Scientist: The target is a bacterial ferrous iron transporter FeoA-like domain-containing protein, possibly just one domain of it: MYLSDLKVGQKAIVLQASKSLPVKLYEMGCMPGEEITLNYAAPFSGPMCFFVQDTLISMRKELAQLVPITDPNVKSFRND

The starting design is an 85-residue minibinder: SSYEVIQIAMALLYLAQGKPKAMDILLEIIDQWAKENGDPNYVYAIKKEEAGKESTDELLERLKVATRGSPELAALTRELEEALQ

Structure prediction before any mutation:
């Protein structure tokens, strides 16, 4: 699963990519282990923007296709 | 080259929640600016405290000034103003 697979409002956890991603993603807070939410996706494979905590991050869909995430349709376990 | 257009557009994008037409235009403004300035990564971010420093109207007026030098960005900024009405 990748960031580009999210639907608006879906949340997932960012995973470690198998290949190098732009350092700028990490600098903006898009780090493995962070919860990320799709805020909006422009139509026709346009740019996407995401929330990580209180930070809004925009990127092109081509980059979002490279960022692995947890499956948003599988319930996550929380420590209680 | 200054990232002022990006900073303003990202702040407006943060504030435009629930306005999909405005969000479409803002993402297009960001993409167009990145193309004009040769930024190959197209990764931009804004934090909540930074986005909330100015009103939508203040940011829009700043964007109109900042985009005057590009016919494409100026046209998109006019579309944005209409979408924010």
């Amino acid at each position: 699963m990748y960031l580009s697979d999210l639907k608006v409002g879906q949340k997932a956890i960012v995973l470690q990519a198998s290949k190098s991603l732009p350092v700028k993603l990490y600098e903006m807070g898009c780090m493995p282990g962070e919860e990320i939410t799709l805020n909006y996706a422009a139509p026709f494979s346009g740019p996407m923007c995401f929330f990580v905590q209180d930070t809004l991050i925009s990127m092109r869909k081509e980059l979002a296709q490279l960022v692995p995430i947890t499956d948003p349709n599988v319930k996550s376990f929380r420590n209680d | 080259s200054s990232y002022e257009v990006i900073q303003i557009a990202m702040a407006l994008l943060y504030l435009a929640q629930g306005k999909p037409k405005a969000m479409d235009i803002l993402l297009e403004i960001i993409d167009q600016w990145a193309k004009e300035n040769g930024d190959p990564n197209y990764v931009y971010a804004i934090k909540k405290e930074e986005a909330g420093k100015e009103s939508t109207d203040e940011l829009l007026e700043r964007l109109k000034v900042a985009t005057r030098g590009s016919p494409e960005l100026a046209a998109l900024t006019r579309e944005l103003e209409e979408a924010l009405q």

How does it sit on the target?

Colleague: The structures and binding effects, however plausible, are only computed predictions. The binder's Tyr44, Ile46 and Lys48 pair backbone to backbone with target Ser58, Leu56 and Asp54. Its first helix lays Met10, Leu13 and Tyr14 against target Leu56 and its neighbours. Its second helix covers target Tyr40 and Pro47, and binder Asp31 forms a salt bridge with target Arg60.

Scientist: Taking that as the reference, is Y42M expected to enhance or reduce affinity?

Colleague: It is expected to enhance it, and becomes the reference. This loop position trades a hydrogen bond to target Arg60 for packing against Pro47 and a backbone hydrogen bond to Ser58, while still touching Arg60. Binder Asp39, Pro40 and Asn41 gain backbone hydrogen bonds to that arginine, so the loop may settle more closely.

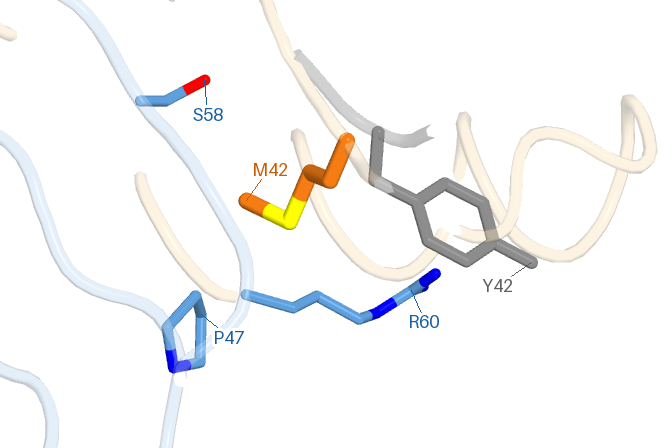
Y42M, with the old side chain gray, the new one orange, and target Pro47, Ser58 and Arg60 blue. These views use one predicted model apiece and draw its polar contacts as dashes; a bond that most other predictions lack is treated as absent in the text.

Scientist: Is P40D+M42Y+I46V predicted to be an improvement on the reference?

Colleague: Yes, an improvement, and all three mutations carry forward. The restored Tyr42 lies against target Ser58, Met59 and Arg60. Binder Asp40 and Val46 keep their predecessors' backbone bonds, though several others to target Arg60 disappear. The contacts single out no cause.

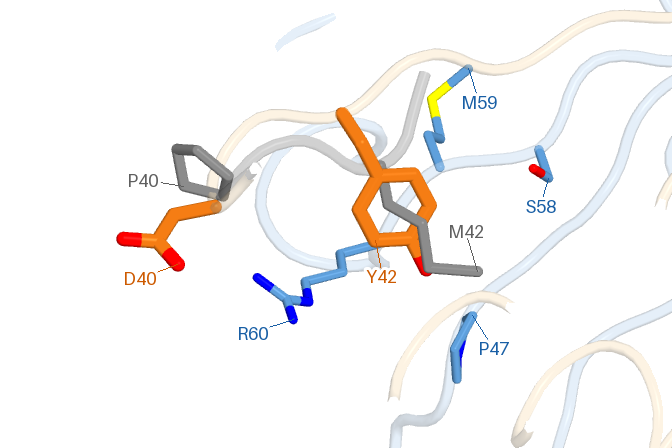
M42Y and P40D near target Ser58, Met59 and Arg60.

Scientist: Does K48A outperform the reference in predicted binding?

Colleague: No, it underperforms by a wide margin. Like lysine, alanine at this third-helix position touches target Asp54 and bonds to its backbone. Losing a positive charge near that acid might matter, as might binder Asp40's lost bond to target Arg60, but the local contacts don't explain the drop.

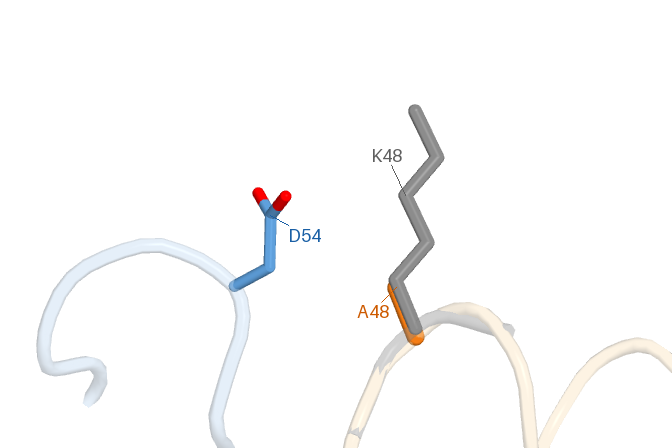
K48A beside target Asp54.

Scientist: Does M10Y+Y14L+K48R improve the computed affinity?

Colleague: No, it drops sharply. In the reference, binder Met10 and Tyr14 both cover target Leu56, and Tyr14 also meets target Phe51. The variant cannot be placed reliably, so disruption of that hydrophobic patch is only a guess.

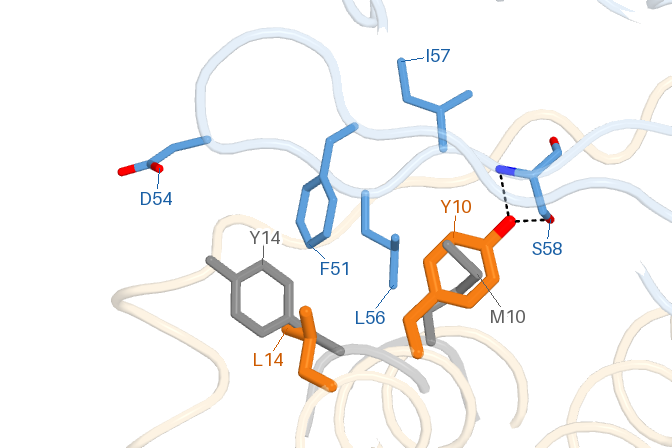
M10Y and Y14L with target Phe51, Leu56 and Ser58.

Scientist: Should we expect D31E+V46L+K48R to enhance or reduce affinity?

Colleague: To reduce it greatly. Binder Arg48 adds a salt bridge to target Asp54, and Leu46 preserves the strand pairing. In the second helix, however, Glu31 only grazes target Pro47 and Arg60, losing aspartate's salt bridge. The longer acid may fit poorly, though this trial doesn't isolate it.

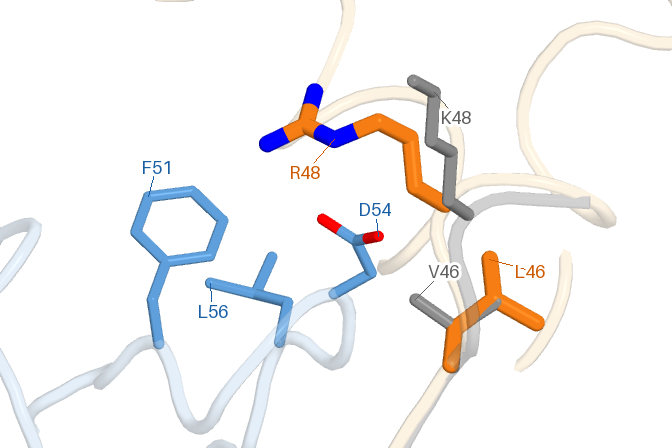
V46L and K48R near target Phe51, Asp54 and Leu56.

Scientist: Is A45G a predicted improvement?

Colleague: No, it is roughly equal, so the reference stays. Removing this strand residue's methyl group gives up packing against target Met28, which binder Val43 also loses. Those contacts appear dispensable.

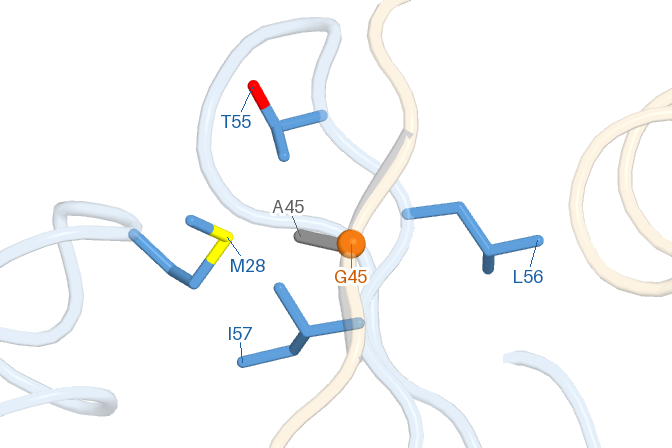
A45G with target Met28, Leu56 and Ile57.

Scientist: Is M23Q+D24T+A45G modelled to outperform the reference?

Colleague: Yes, it outperforms, and becomes the new reference. In the second helix, Gln23 still rests against target Tyr40. Binder Thr24 keeps the hydrogen bond to that tyrosine but shifts its packing to target Pro43, and binder Leu27 gains target Met48. Since A45G alone changes little, the helix mutations probably contribute, though their shares are unknown.

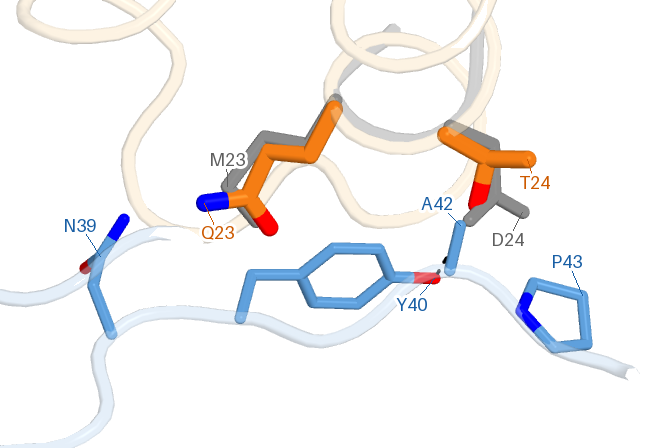
D24T and M23Q near target Tyr40 and Pro43.

Scientist: Does predicted affinity improve with L27V+A34M+D39Y?

Colleague: No, it falls steeply. Binder Leu27 spans target Tyr40, Ala42, Pro47, Met48 and Cys49, whereas valine reaches only Tyr40 and Ala42. Binder Pro20 also lets go of that tyrosine. The new Met34 meets target Pro47 and Arg60, while the loop's Tyr39 finds no lasting partner. The second helix may be losing its seat.

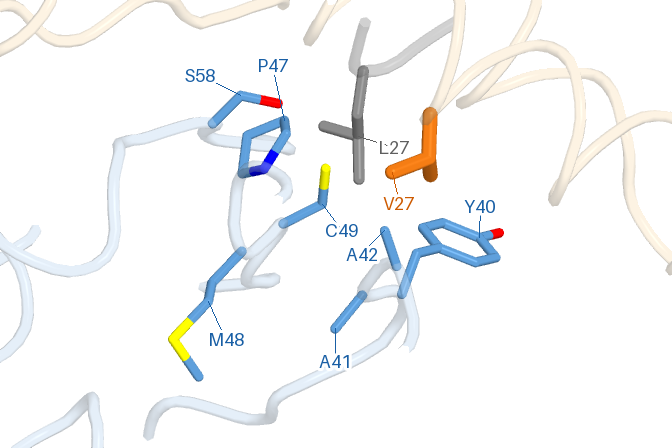
L27V among target Tyr40, Ala42, Pro47 and Cys49.

Scientist: Is L27A+D31G+K35S expected to be affinity-enhancing or affinity-reducing?

Colleague: Strongly reducing, by prediction. All three shorten second-helix side chains. Ala27 retains only target Pro47, while Gly31 and Ser35 make no stable contact, so the salt bridge to target Arg60 is gone. Lost packing and lost charge pairing could both contribute.

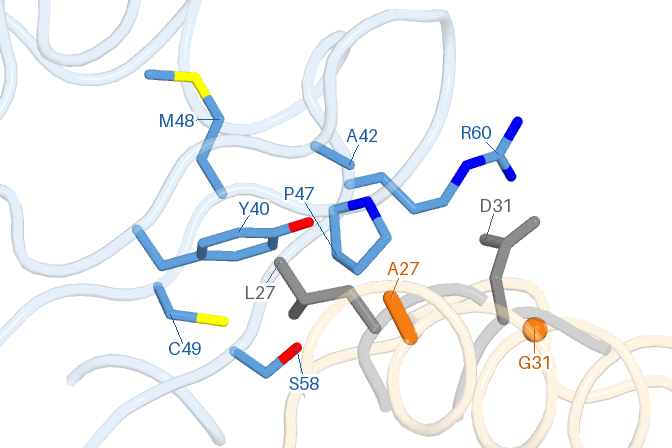
L27A and D31G with target Tyr40, Pro47 and Arg60.

Scientist: Is L27V alone predicted to improve on the reference?

Colleague: No, it is a large step backward. Valine here touches target Tyr40 and Pro47 but misses Ala42, Met48 and Cys49, and binder Pro20 loses its backbone bond to that tyrosine. Leucine's longer reach seems important, and valine is also less comfortable in a helix.

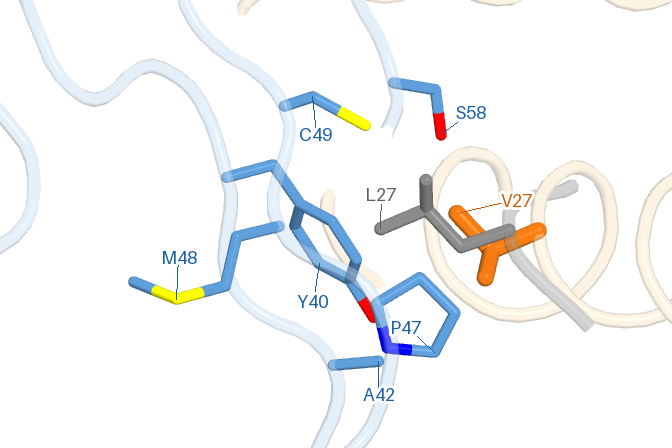
L27V beside target Tyr40, Pro47, Met48 and Cys49.

Scientist: Does L13A outperform the reference in modelled binding?

Colleague: No, it underperforms. From the first helix, Leu13 presses against target Cys49 and Leu56, while alanine merely brushes target Asn39 and Leu56. It probably leaves that nonpolar surface poorly covered.

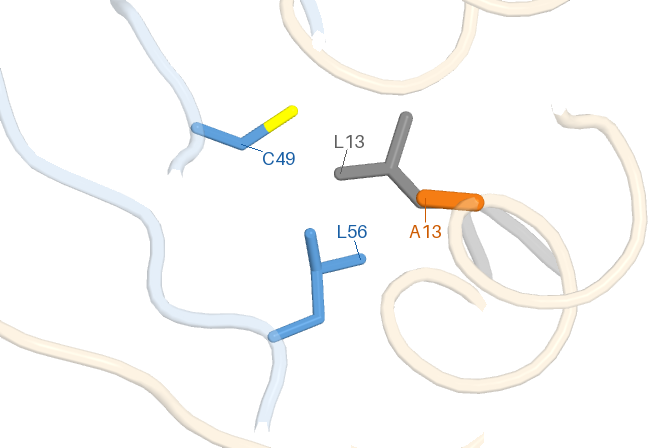
L13A with target Cys49 and Leu56.

Scientist: Does L13W+T24I+N41L improve the expected affinity?

Colleague: No, it drops a long way, and no dependable binding arrangement emerges. Tryptophan might crowd target Cys49 and Leu56, and isoleucine lacks threonine's hydroxyl for bonding to target Tyr40. Binder Asn41 has little contact to lose. These explanations remain speculative.

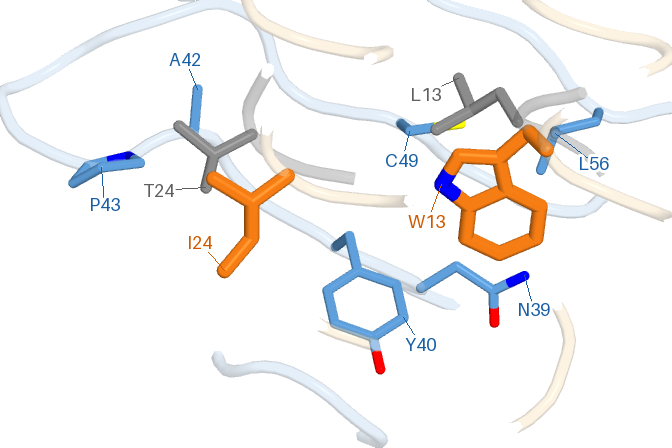
L13W and T24I with target Tyr40, Pro43, Cys49 and Leu56.

Scientist: Is M10Y expected to enhance binding or reduce it?

Colleague: To reduce it severely. Tyrosine gains hydrogen bonds to target Ser58 but gives up methionine's contact with target Leu56. Binder Gln17, Leu27 and Tyr42 each lose some packing too. A flexible side chain may fit this first-helix site better than a rigid ring.

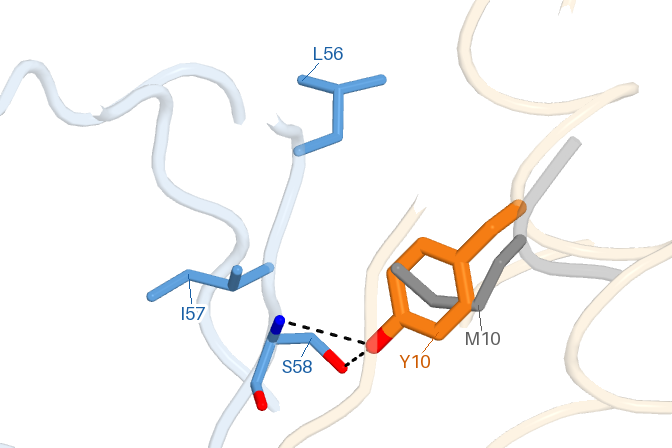
M10Y beside target Leu56, Ile57 and Ser58.

Scientist: Do the predictions make Q17D+N41A+Y44L an improvement?

Colleague: No, a major step backward. In the binder's loops, Asp17 loses glutamine's contact with target Phe51, and Ala41 has no steady partner. Binder Leu44 keeps the backbone bond to target Ser58, but binder Pro20 disengages from target Tyr40. No single mutation can be blamed.

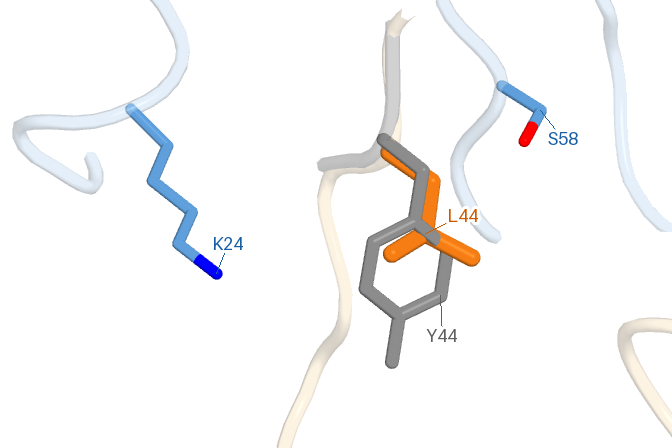
Y44L near target Lys24 and Ser58.

Scientist: Is Y14W+Q17Y+G45F predicted to outperform the reference?

Colleague: No, it underperforms. Binder Trp14 keeps target Phe51 and Leu56 and adds Asp54 and Thr55. Binder Tyr17 stays on target Phe51, and the strand's Phe45 reaches target Met28 and Thr55. The larger rings touch more of the target, so the contacts don't account for the decline.

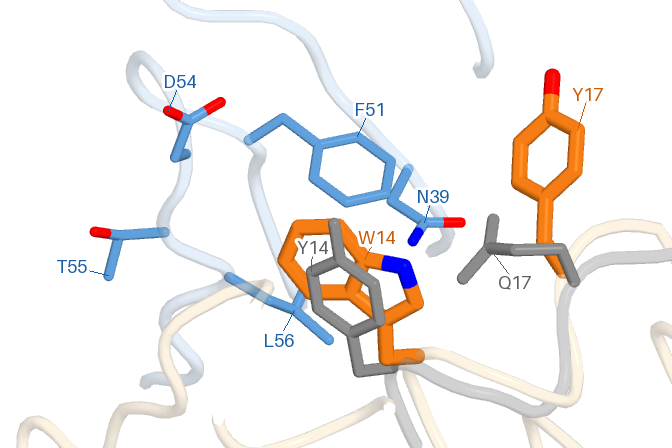
Y14W and Q17Y with target Phe51, Asp54, Thr55 and Leu56.

Scientist: Does computed affinity improve with L13F+L27M+E49N?

Colleague: No, it drops heavily. Binder Phe13 keeps leucine's partners and adds target Tyr40, from which binder Pro20 detaches. Binder Met27 picks up target Ser58 but loses Ala42, Pro47 and Met48. Position 49, in the third helix, has no lasting contact either way. Both new interface residues are hydrophobic, so shape probably matters too.

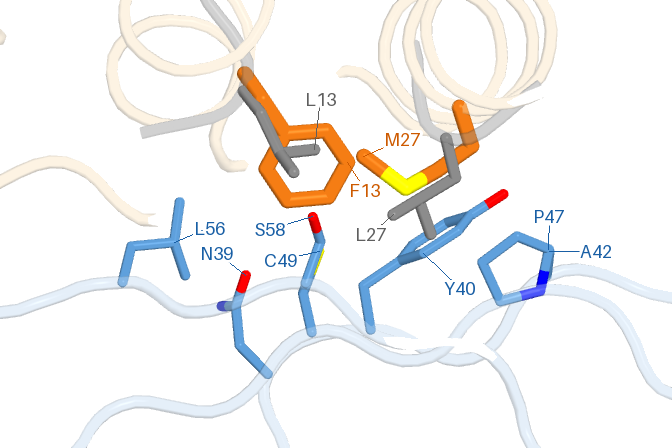
L27M and L13F with target Tyr40, Pro47, Cys49 and Leu56.

Scientist: Is Q17L+K35Q+G45M expected to enhance or reduce affinity?

Colleague: It is expected to reduce it greatly. Binder Leu17 still meets target Phe51, Gln35 stays at the fringe, and the strand's Met45 gains target Met28, Thr55 and Ile57. Binder Leu27 loses target Met48, so added bulk might shift the fit, but the cause is unclear.

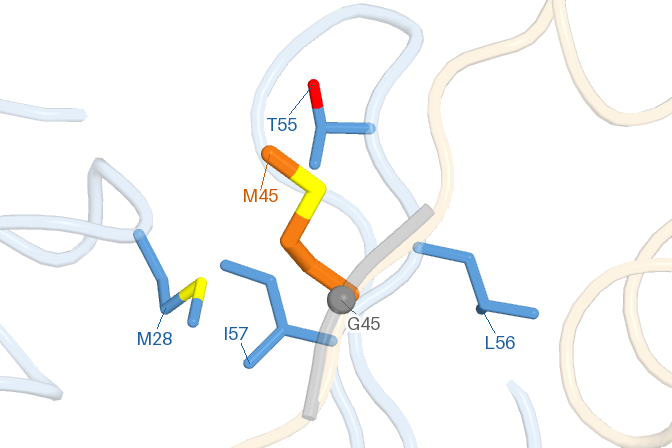
G45M with target Met28, Thr55 and Ile57.

Scientist: Is D39L+D40L+K48I predicted to be an improvement on the reference?

Colleague: No, a step backward. In the binder's loop, Leu39 has no steady partner and Leu40 loses the backbone bond to target Arg60. Binder Ile48 keeps its bond to target Asp54 and adds packing against Phe51 and Thr55. All three remove a charge near an opposite one on the target, which may outweigh that packing.

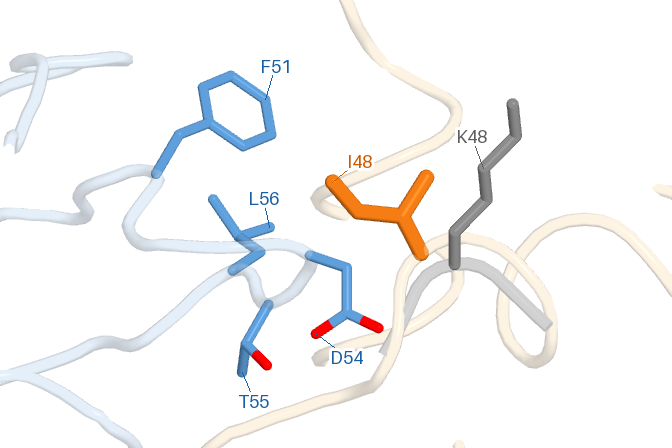
K48I near target Phe51, Asp54 and Thr55.

Scientist: Which design comes out best overall?

Colleague: The one carrying M23Q+D24T+P40D+A45G+I46V, with position 42 back at its original tyrosine. It is predicted to bind far better than the starting design: SSYEVIQIAMALLYLAQGKPKAQTILLEIIDQWAKENGDDNYVYGVKKEEAGKESTDELLERLKVATRGSPELAALTRELEEALQ

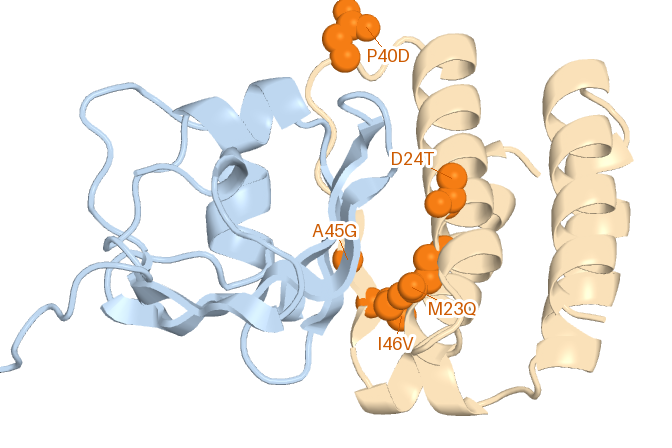
The whole final complex, with the target pale blue, the binder pale orange, and side chains that differ from the start as orange spheres.

Scientist: So what does this target want from a binder?

Colleague: The predictions favor backbone pairing along target Asp54, Leu56 and Ser58, with two helices covering the nonpolar surface beside it. On the binder, they favor a flexible methionine at 10 and leucines at 13 and 27, each supported by a single mutation. Combined mutations give weaker support to Tyr14 and Gln17 against target Phe51, and to Gln23 and Thr24 around target Tyr40, which binder Pro20 also holds. At the edges, the preferred pairings are binder Asp31 with target Arg60 and binder Lys48 with target Asp54. Position 45 does well with glycine or alanine.

They argue against shortening either leucine, putting tyrosine at 10 or trimming Lys48 to alanine, and less firmly against bulky residues at 13 or 45. Extra contacts alone are a poor guide, since several variants gain them and are still predicted to bind worse.